User: The target is a heavy-metal-associated domain-containing protein from Halarchaeum.

Target sequence: MSYTSSRDDAAYERFELSVAGLEAAEESRVAQRVERAPGVREVRPDAAAGVVTLVAEGEVAVGDAEWILETAGYPVE

Starting nanobody, numbered sequentially: QVQLQESGGGLVQAGGSLRLSCAASGRTSNIKRMGWFRQAPGKEREFVAAIIINSGYTNYADSVKGRFTISRDNAKNTVYLQMNSLKPEDTAVYYCAARVKDPNGRRSNYWGQGTQVTVSS

Modelled complex:
Amino acid sequence: MSYTSSRDDAAYERFELSVAGLEAAEESRVAQRVERAPGVREVRPDAAAGVVTLVAEGEVAVGDAEWILETAGYPVE
Amino acid sequence: QVQLQESGGGLVQAGGSLRLSCAASGRTSNIKRMGWFRQAPGKEREFVAAIIINSGYTNYADSVKGRFTISRDNAKNTVYLQMNSLKPEDTAVYYCAARVKDPNGRRSNYWGQGTQVTVSS
């Protein structure tokens, strides 16, 4: 195994964030901003459900994603 | 209450360096993260860098990784952003931010007033 992407993938976990005030028209913009958080691989906003799902390296990366959401006007519950 | 005061902004040529400082005062014991966001004209405020106060762990936006370094002086409740290899695209107002978590788990964010960084080509 000359590359270790499978081990890096095993370090990633799925997190669901309850997010107030997310509207469907804003989903793409929100995803683009949160994807720039370090350690965040995937972002799937779902305004109808009031959640943002992340694939991230762990609680530190999730904390930065939460901070980005809050500063964009989307409180995380 | 937490008050944040930025300093160190200015005009610099592309390729140059600047160091921003952010001094925190007030009830600083509950600060869990400090960091920097920036806002260019006509754009939304974006994450730049963060430091976790207890662990010292740092994170950076991809656009600044390798060029910017966040650091902290624990004795002074001050964080710094060393910005090297500056590009015109780094032009923005830079805001210091602190994330506070109270004993009940409620999260609050505090902001400085911002310091202008202008990078000329």

Model: All structures and outcomes here are computed, so they describe predicted interface quality untested by experiment.

User: What do the binder substitutions I52V in CDR2 and R99K in CDR3 do?

Model: This mutant scores about level with the parent sequence, which is retained. In the parent, I52 rests on target V60, while R99 forms salt bridges with target E66 and E70, lies against W67 and hydrogen-bonds to the G63 backbone. The mutant cannot be placed confidently, so its contacts are unknown.

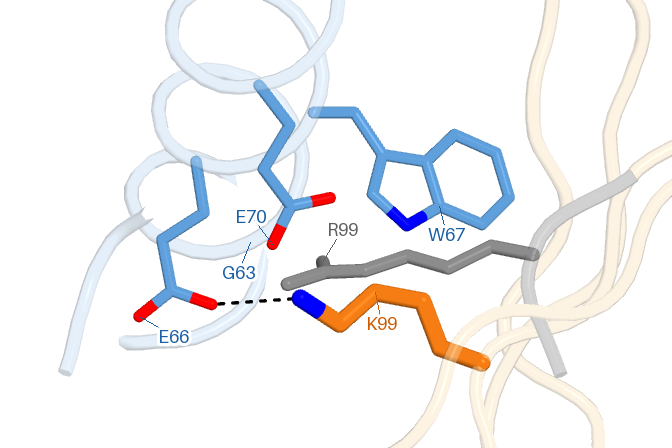
R99K near target G63, E66, W67 and E70, with the old side chain gray, the new one orange and target residues blue. Each close-up shows one of several predicted models, with close polar atoms joined by dashes; the text goes by what most predictions agree on, which may be fewer bonds.

User: And I52V with N109T in CDR3?

Model: That scores far above the parent sequence and replaces it. V52 only grazes target V60. N109 hydrogen-bonds to target W67 and E70; T109 keeps the W67 bond and packs against W67 and T71. Threonine's methyl group may suit this helical surface, though neither substitution is tested alone.

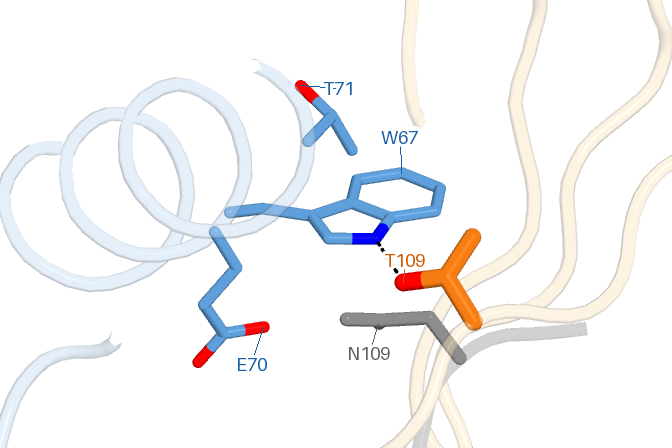
N109T with target W67, E70 and T71.

User: What about G35H in CDR1 and R107L in CDR3?

Model: The mutant falls far below the parent sequence, with no reliable pose. G35 just brushes target W67, where histidine may lack room, and leucine cannot make R107's salt bridge to target E70.

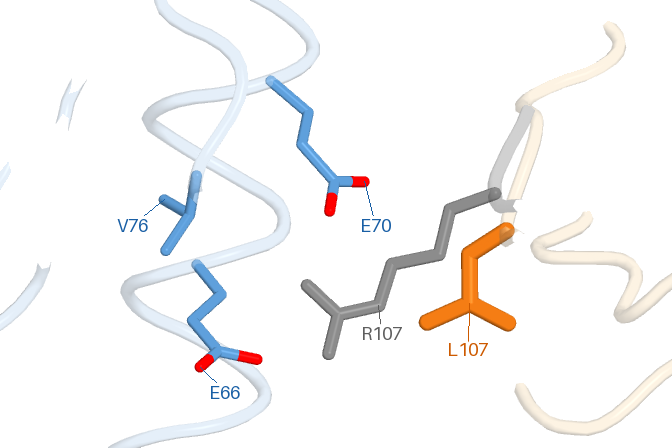
R107L overlaid on the parent pose, near target E66, E70 and V76.

User: How do A50G in CDR2 and A97L in CDR3 fare?

Model: They score far below the parent sequence. Both alanines sit against target W67. No dependable pose emerges, but glycine removes a methyl group and leucine adds bulk, so either could spoil a close fit.

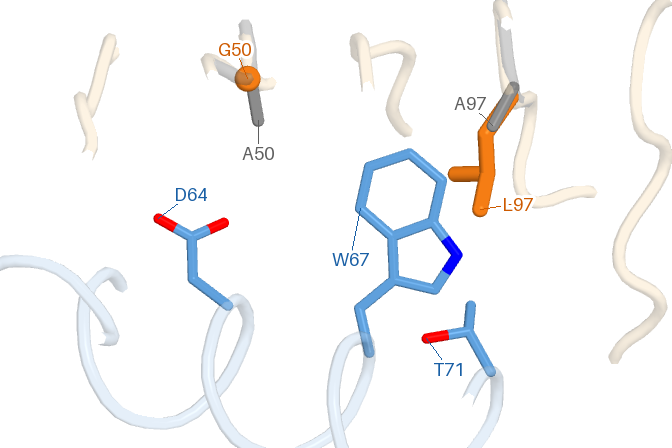
A97L and A50G on the parent pose, with target D64, W67 and T71.

User: Take R33K in CDR1 with N59I in CDR2.

Model: This pair lands far below the parent sequence, its placement uncertain. Binder R33 forms a salt bridge with target D64, hydrogen-bonds to the V60 backbone and packs against G63 and W67. Binder N59 touches P38 and also hydrogen-bonds to D64. Lysine offers fewer hydrogen-bond donors and isoleucine's side chain none, probably leaving D64 poorly partnered.

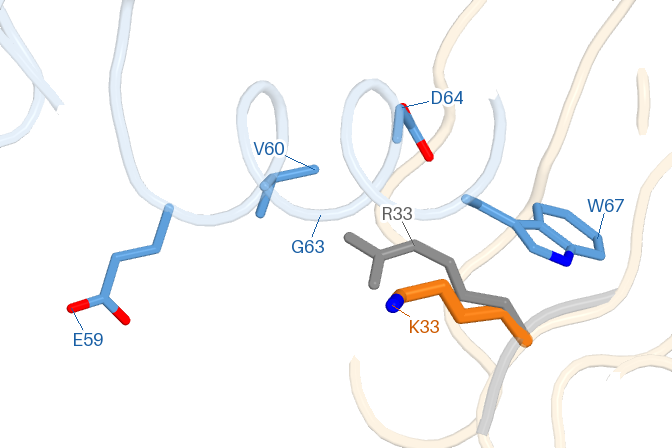
R33K on the parent pose, near target V60, G63, D64 and W67.

User: What happens with A98I and R99I in CDR3?

Model: The score drops far below the parent sequence's, and the pose is unresolved. A98 hardly reaches target W67, but isoleucine at 99 cannot replace arginine's salt bridges to target E66 and E70, a plausible cost.

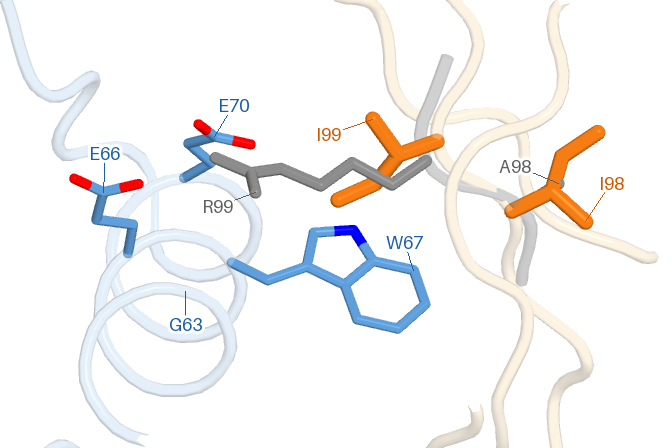
R99I and A98I on the parent pose, near target E66, W67 and E70.

User: And Y57I in CDR2 with R107F?

Model: This mutant scores above the parent sequence, and both substitutions carry forward. I57 packs on target V60 as tyrosine does, while F107 only skims target E70. That salt bridge is evidently dispensable here. A compact aliphatic side chain may suit V60, but the contacts don't explain the gain.

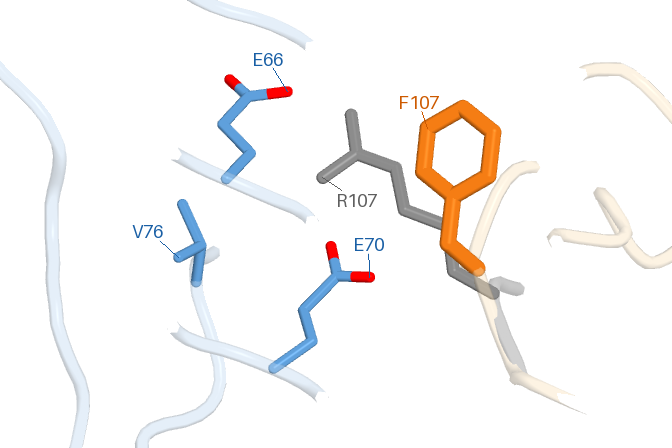
R107F with target E66, E70 and V76.

User: What do I57F and A98F do?

Model: They put the mutant far below the parent sequence. F57 still meets target V60, and F98 remains marginal to W67. Elsewhere, framework E44 gains packing on target R29, while T109 loses it on target T71, suggesting that the larger rings shift the fit.

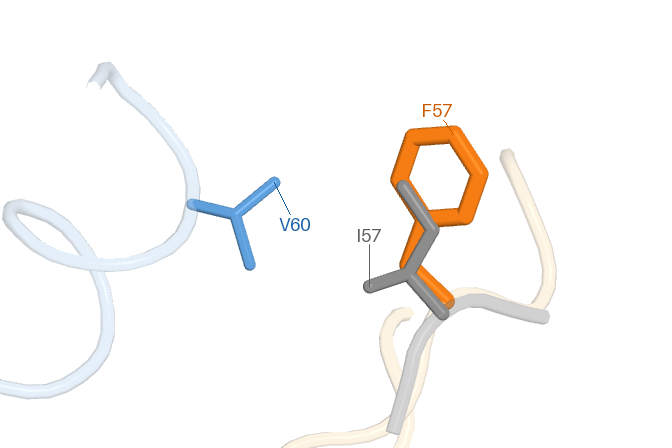
I57F beside target V60.

User: How about G35S with I57M?

Model: It scores far below the parent sequence, without a trustworthy pose. Serine adds a side chain near target W67, and flexible methionine replaces branched isoleucine against target V60. Either might be responsible.

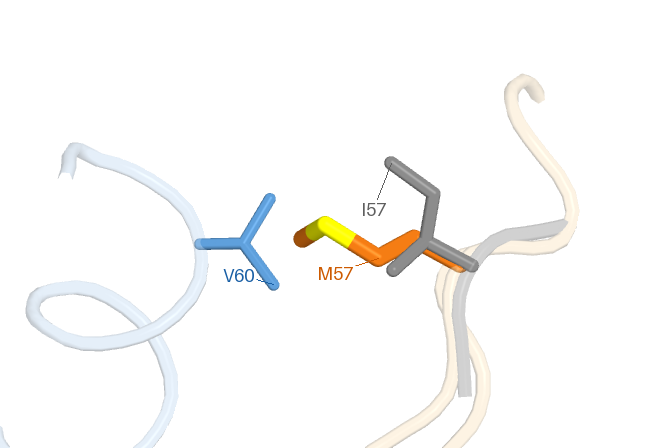
I57M on the parent pose, beside target V60.

User: And I57F with N59K?

Model: Far below the parent sequence is where this one scores, and its pose is uncertain. Lysine could in principle pair with target D64, but may be too long to copy N59's hydrogen bond and contact with P38. The ring at 57 could also contribute.

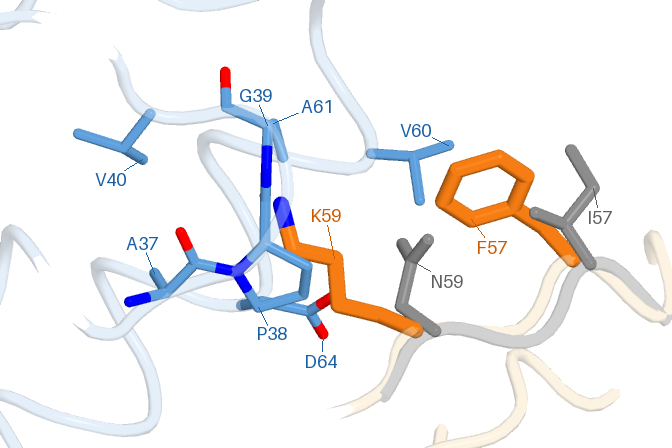
N59K and I57F on the parent pose, near target P38, V60 and D64.

User: What about A98S and R99P?

Model: The mutant scores far below the parent sequence. S98, like alanine, scarcely touches target W67. P99 still packs there but loses the salt bridges to E66 and E70, and binder A50 and T109 lose packing on W67 and T71 respectively. New contacts from binder N59 to the P38 backbone, and from F107 and T109 to E70, apparently fail to compensate.

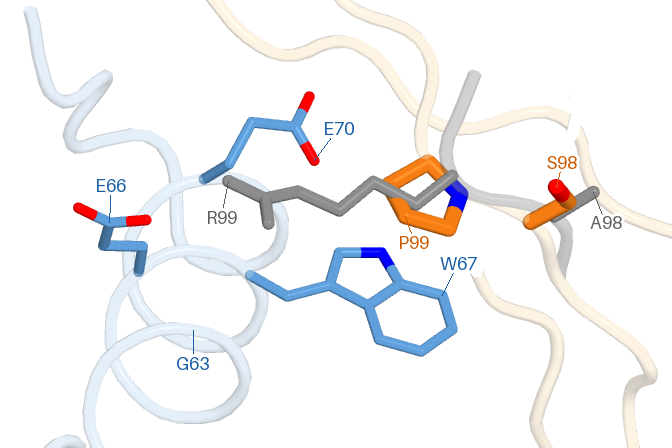
R99P and A98S with target E66, W67 and E70.

User: How does R99K fare with F107A?

Model: Together they score far below the parent sequence. K99 keeps target W67 and the E66 salt bridge but loses E70, which A107, like phenylalanine, only grazes. Arginine's broad charged group may span both glutamates better, although the earlier R99K mutant scores level with its own parent, so context or F107A may matter.

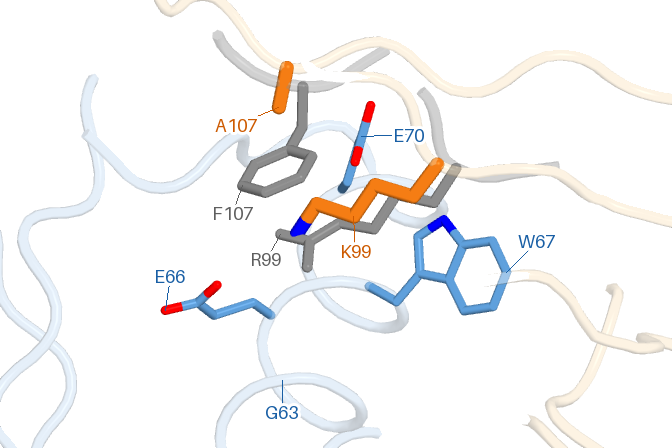
R99K and F107A with target E66, W67 and E70.

User: What about I57M with A97S?

Model: This comes in far below the parent sequence, with no convincing placement. Serine puts a hydroxyl where alanine meets target W67. Both I57M mutants lose the pose, which casts suspicion on methionine without isolating it.

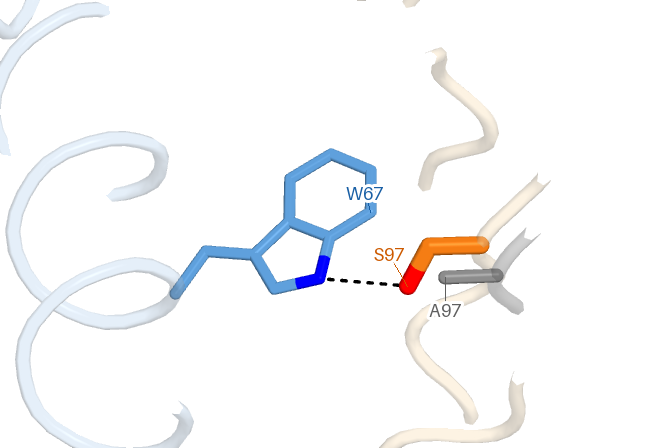
A97S beside target W67.

User: And R33Y with R99G?

Model: The pair scores far below the parent sequence. No pose is dependable, but removing both binder arginines forfeits their salt bridges to target D64, E66 and E70, probably leaving this acidic helix short of partners.

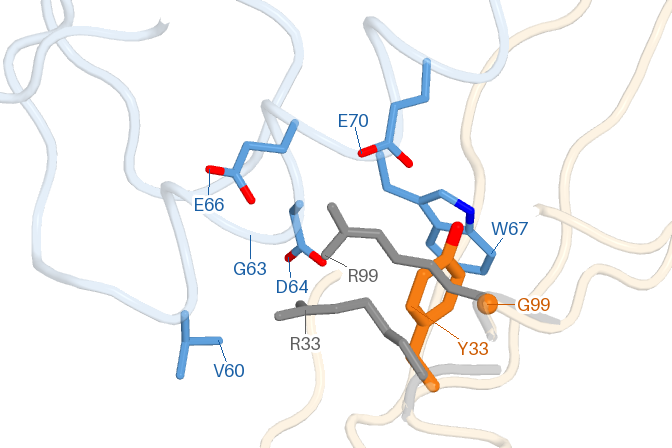
R33Y and R99G on the parent pose, near target D64, E66, W67 and E70.

User: What if R33Y comes with N59D?

Model: That scores far below the parent sequence and lacks a settled pose. Tyrosine cannot make binder R33's salt bridge to target D64, and aspartate may repel D64 where N59 hydrogen-bonds to it.

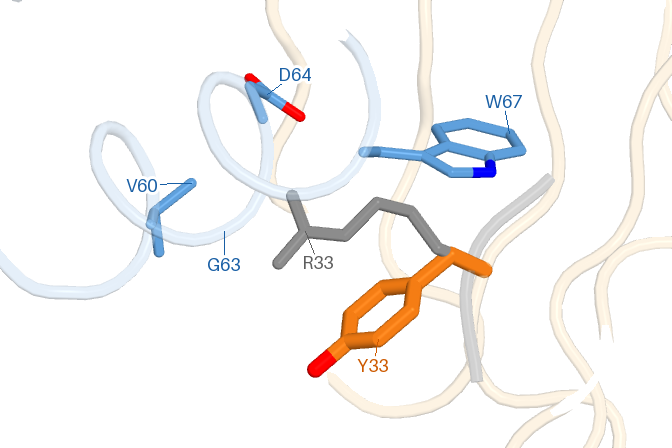
R33Y on the parent pose, near target V60, G63, D64 and W67.

User: How do A97P and R99Q do?

Model: Their score is far below the parent sequence's. Both new residues still pack on target W67, and T109 gains a hydrogen bond to target E70. Neutral glutamine loses the E66 and E70 salt bridges, suggesting that packing alone is insufficient, though proline may also strain the backbone.

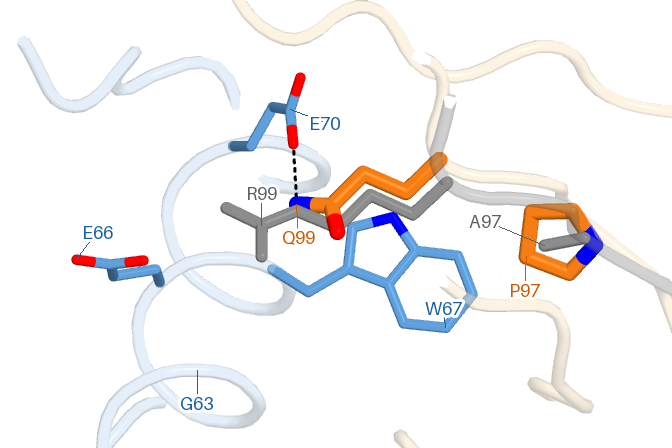
R99Q and A97P with target E66, W67 and E70.

User: What about K32D in CDR1 and P103S in CDR3?

Model: The mutant scores above the parent sequence and takes its place. Neither position contacts the target consistently, before or after. Loop shape or charge could be involved, but the contacts offer no explanation.

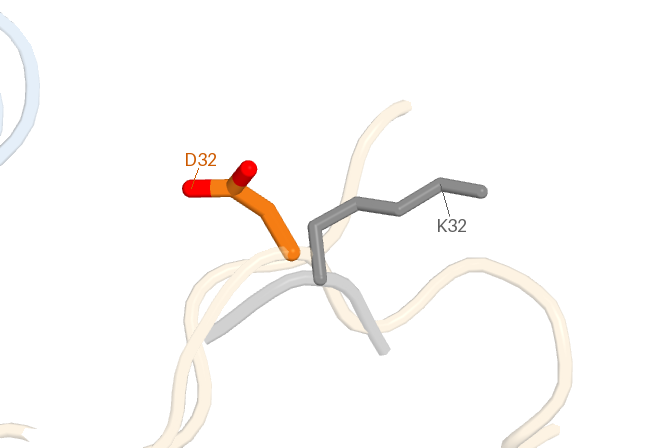
K32D, with no target residue close enough to draw.

User: And A50T with A97W?

Model: These fall far below the parent sequence, leaving the pose undetermined. Both enlarge alanines that lie against target W67, so crowding is a likely cause.

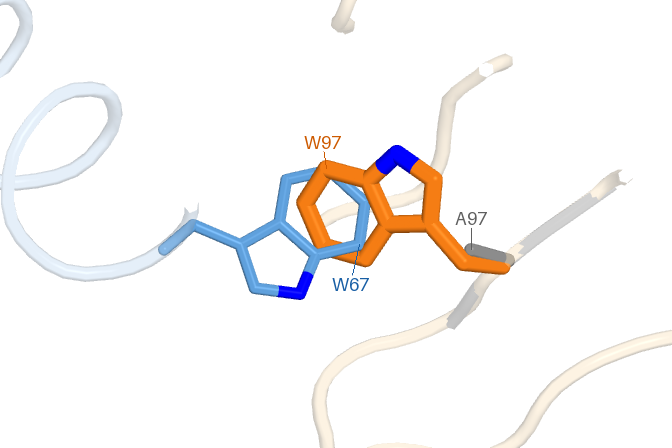
A97W on the parent pose, beside target W67.

User: What do M34L in CDR1 and K101R in CDR3 do?

Model: They score about the same as the parent sequence, which stays. Position 34 only brushes target W67 with either side chain, and 101 has no lasting contact, consistent with a neutral result.

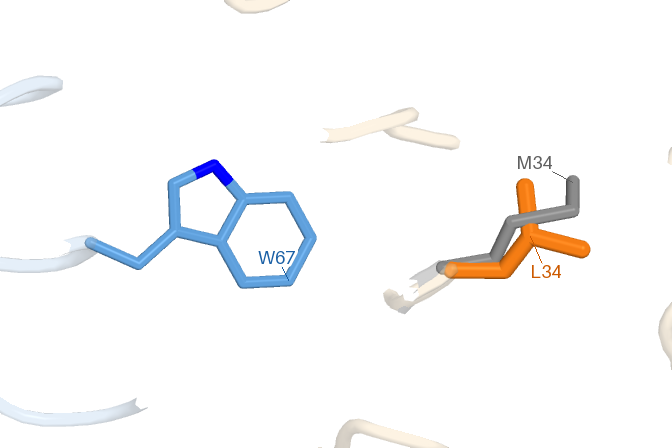
M34L beside target W67.

User: Which design comes out best, and what does this target want?

Model: The best carries K32D, I52V, Y57I, P103S, R107F and N109T. It scores far above the start, with a confidently predicted interface.

Final sequence: QVQLQESGGGLVQAGGSLRLSCAASGRTSNIDRMGWFRQAPGKEREFVAAIVINSGITNYADSVKGRFTISRDNAKNTVYLQMNSLKPEDTAVYYCAARVKDSNGRFSTYWGQGTQVTVSS

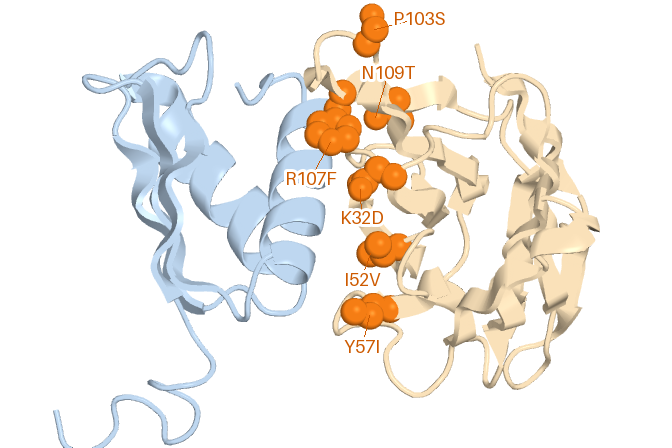
The final complex, with the target pale blue, the binder pale orange and side chains that differ from the start as orange spheres.

The predictions favor a close fit around target W67, with small binder residues at 50 and 97, threonine at 109, and framework F37 and W111 covering neighbouring T71. They favor binder R33 and N59 to partner target D64, and R99 to span E66 and E70. Compact aliphatic V52 and I57 cover target V60. The unvaried framework adds F47 against target P38 and I68, E44 pairing with target R29 and R33, and E46 with target R36.

Since substitutions come in pairs, individual effects remain inferences. The predictions argue against extra bulk at binder 35, 50, 97 or 98, phenylalanine or methionine at 57, replacing N59, and losing the positive charge at 33 or 99.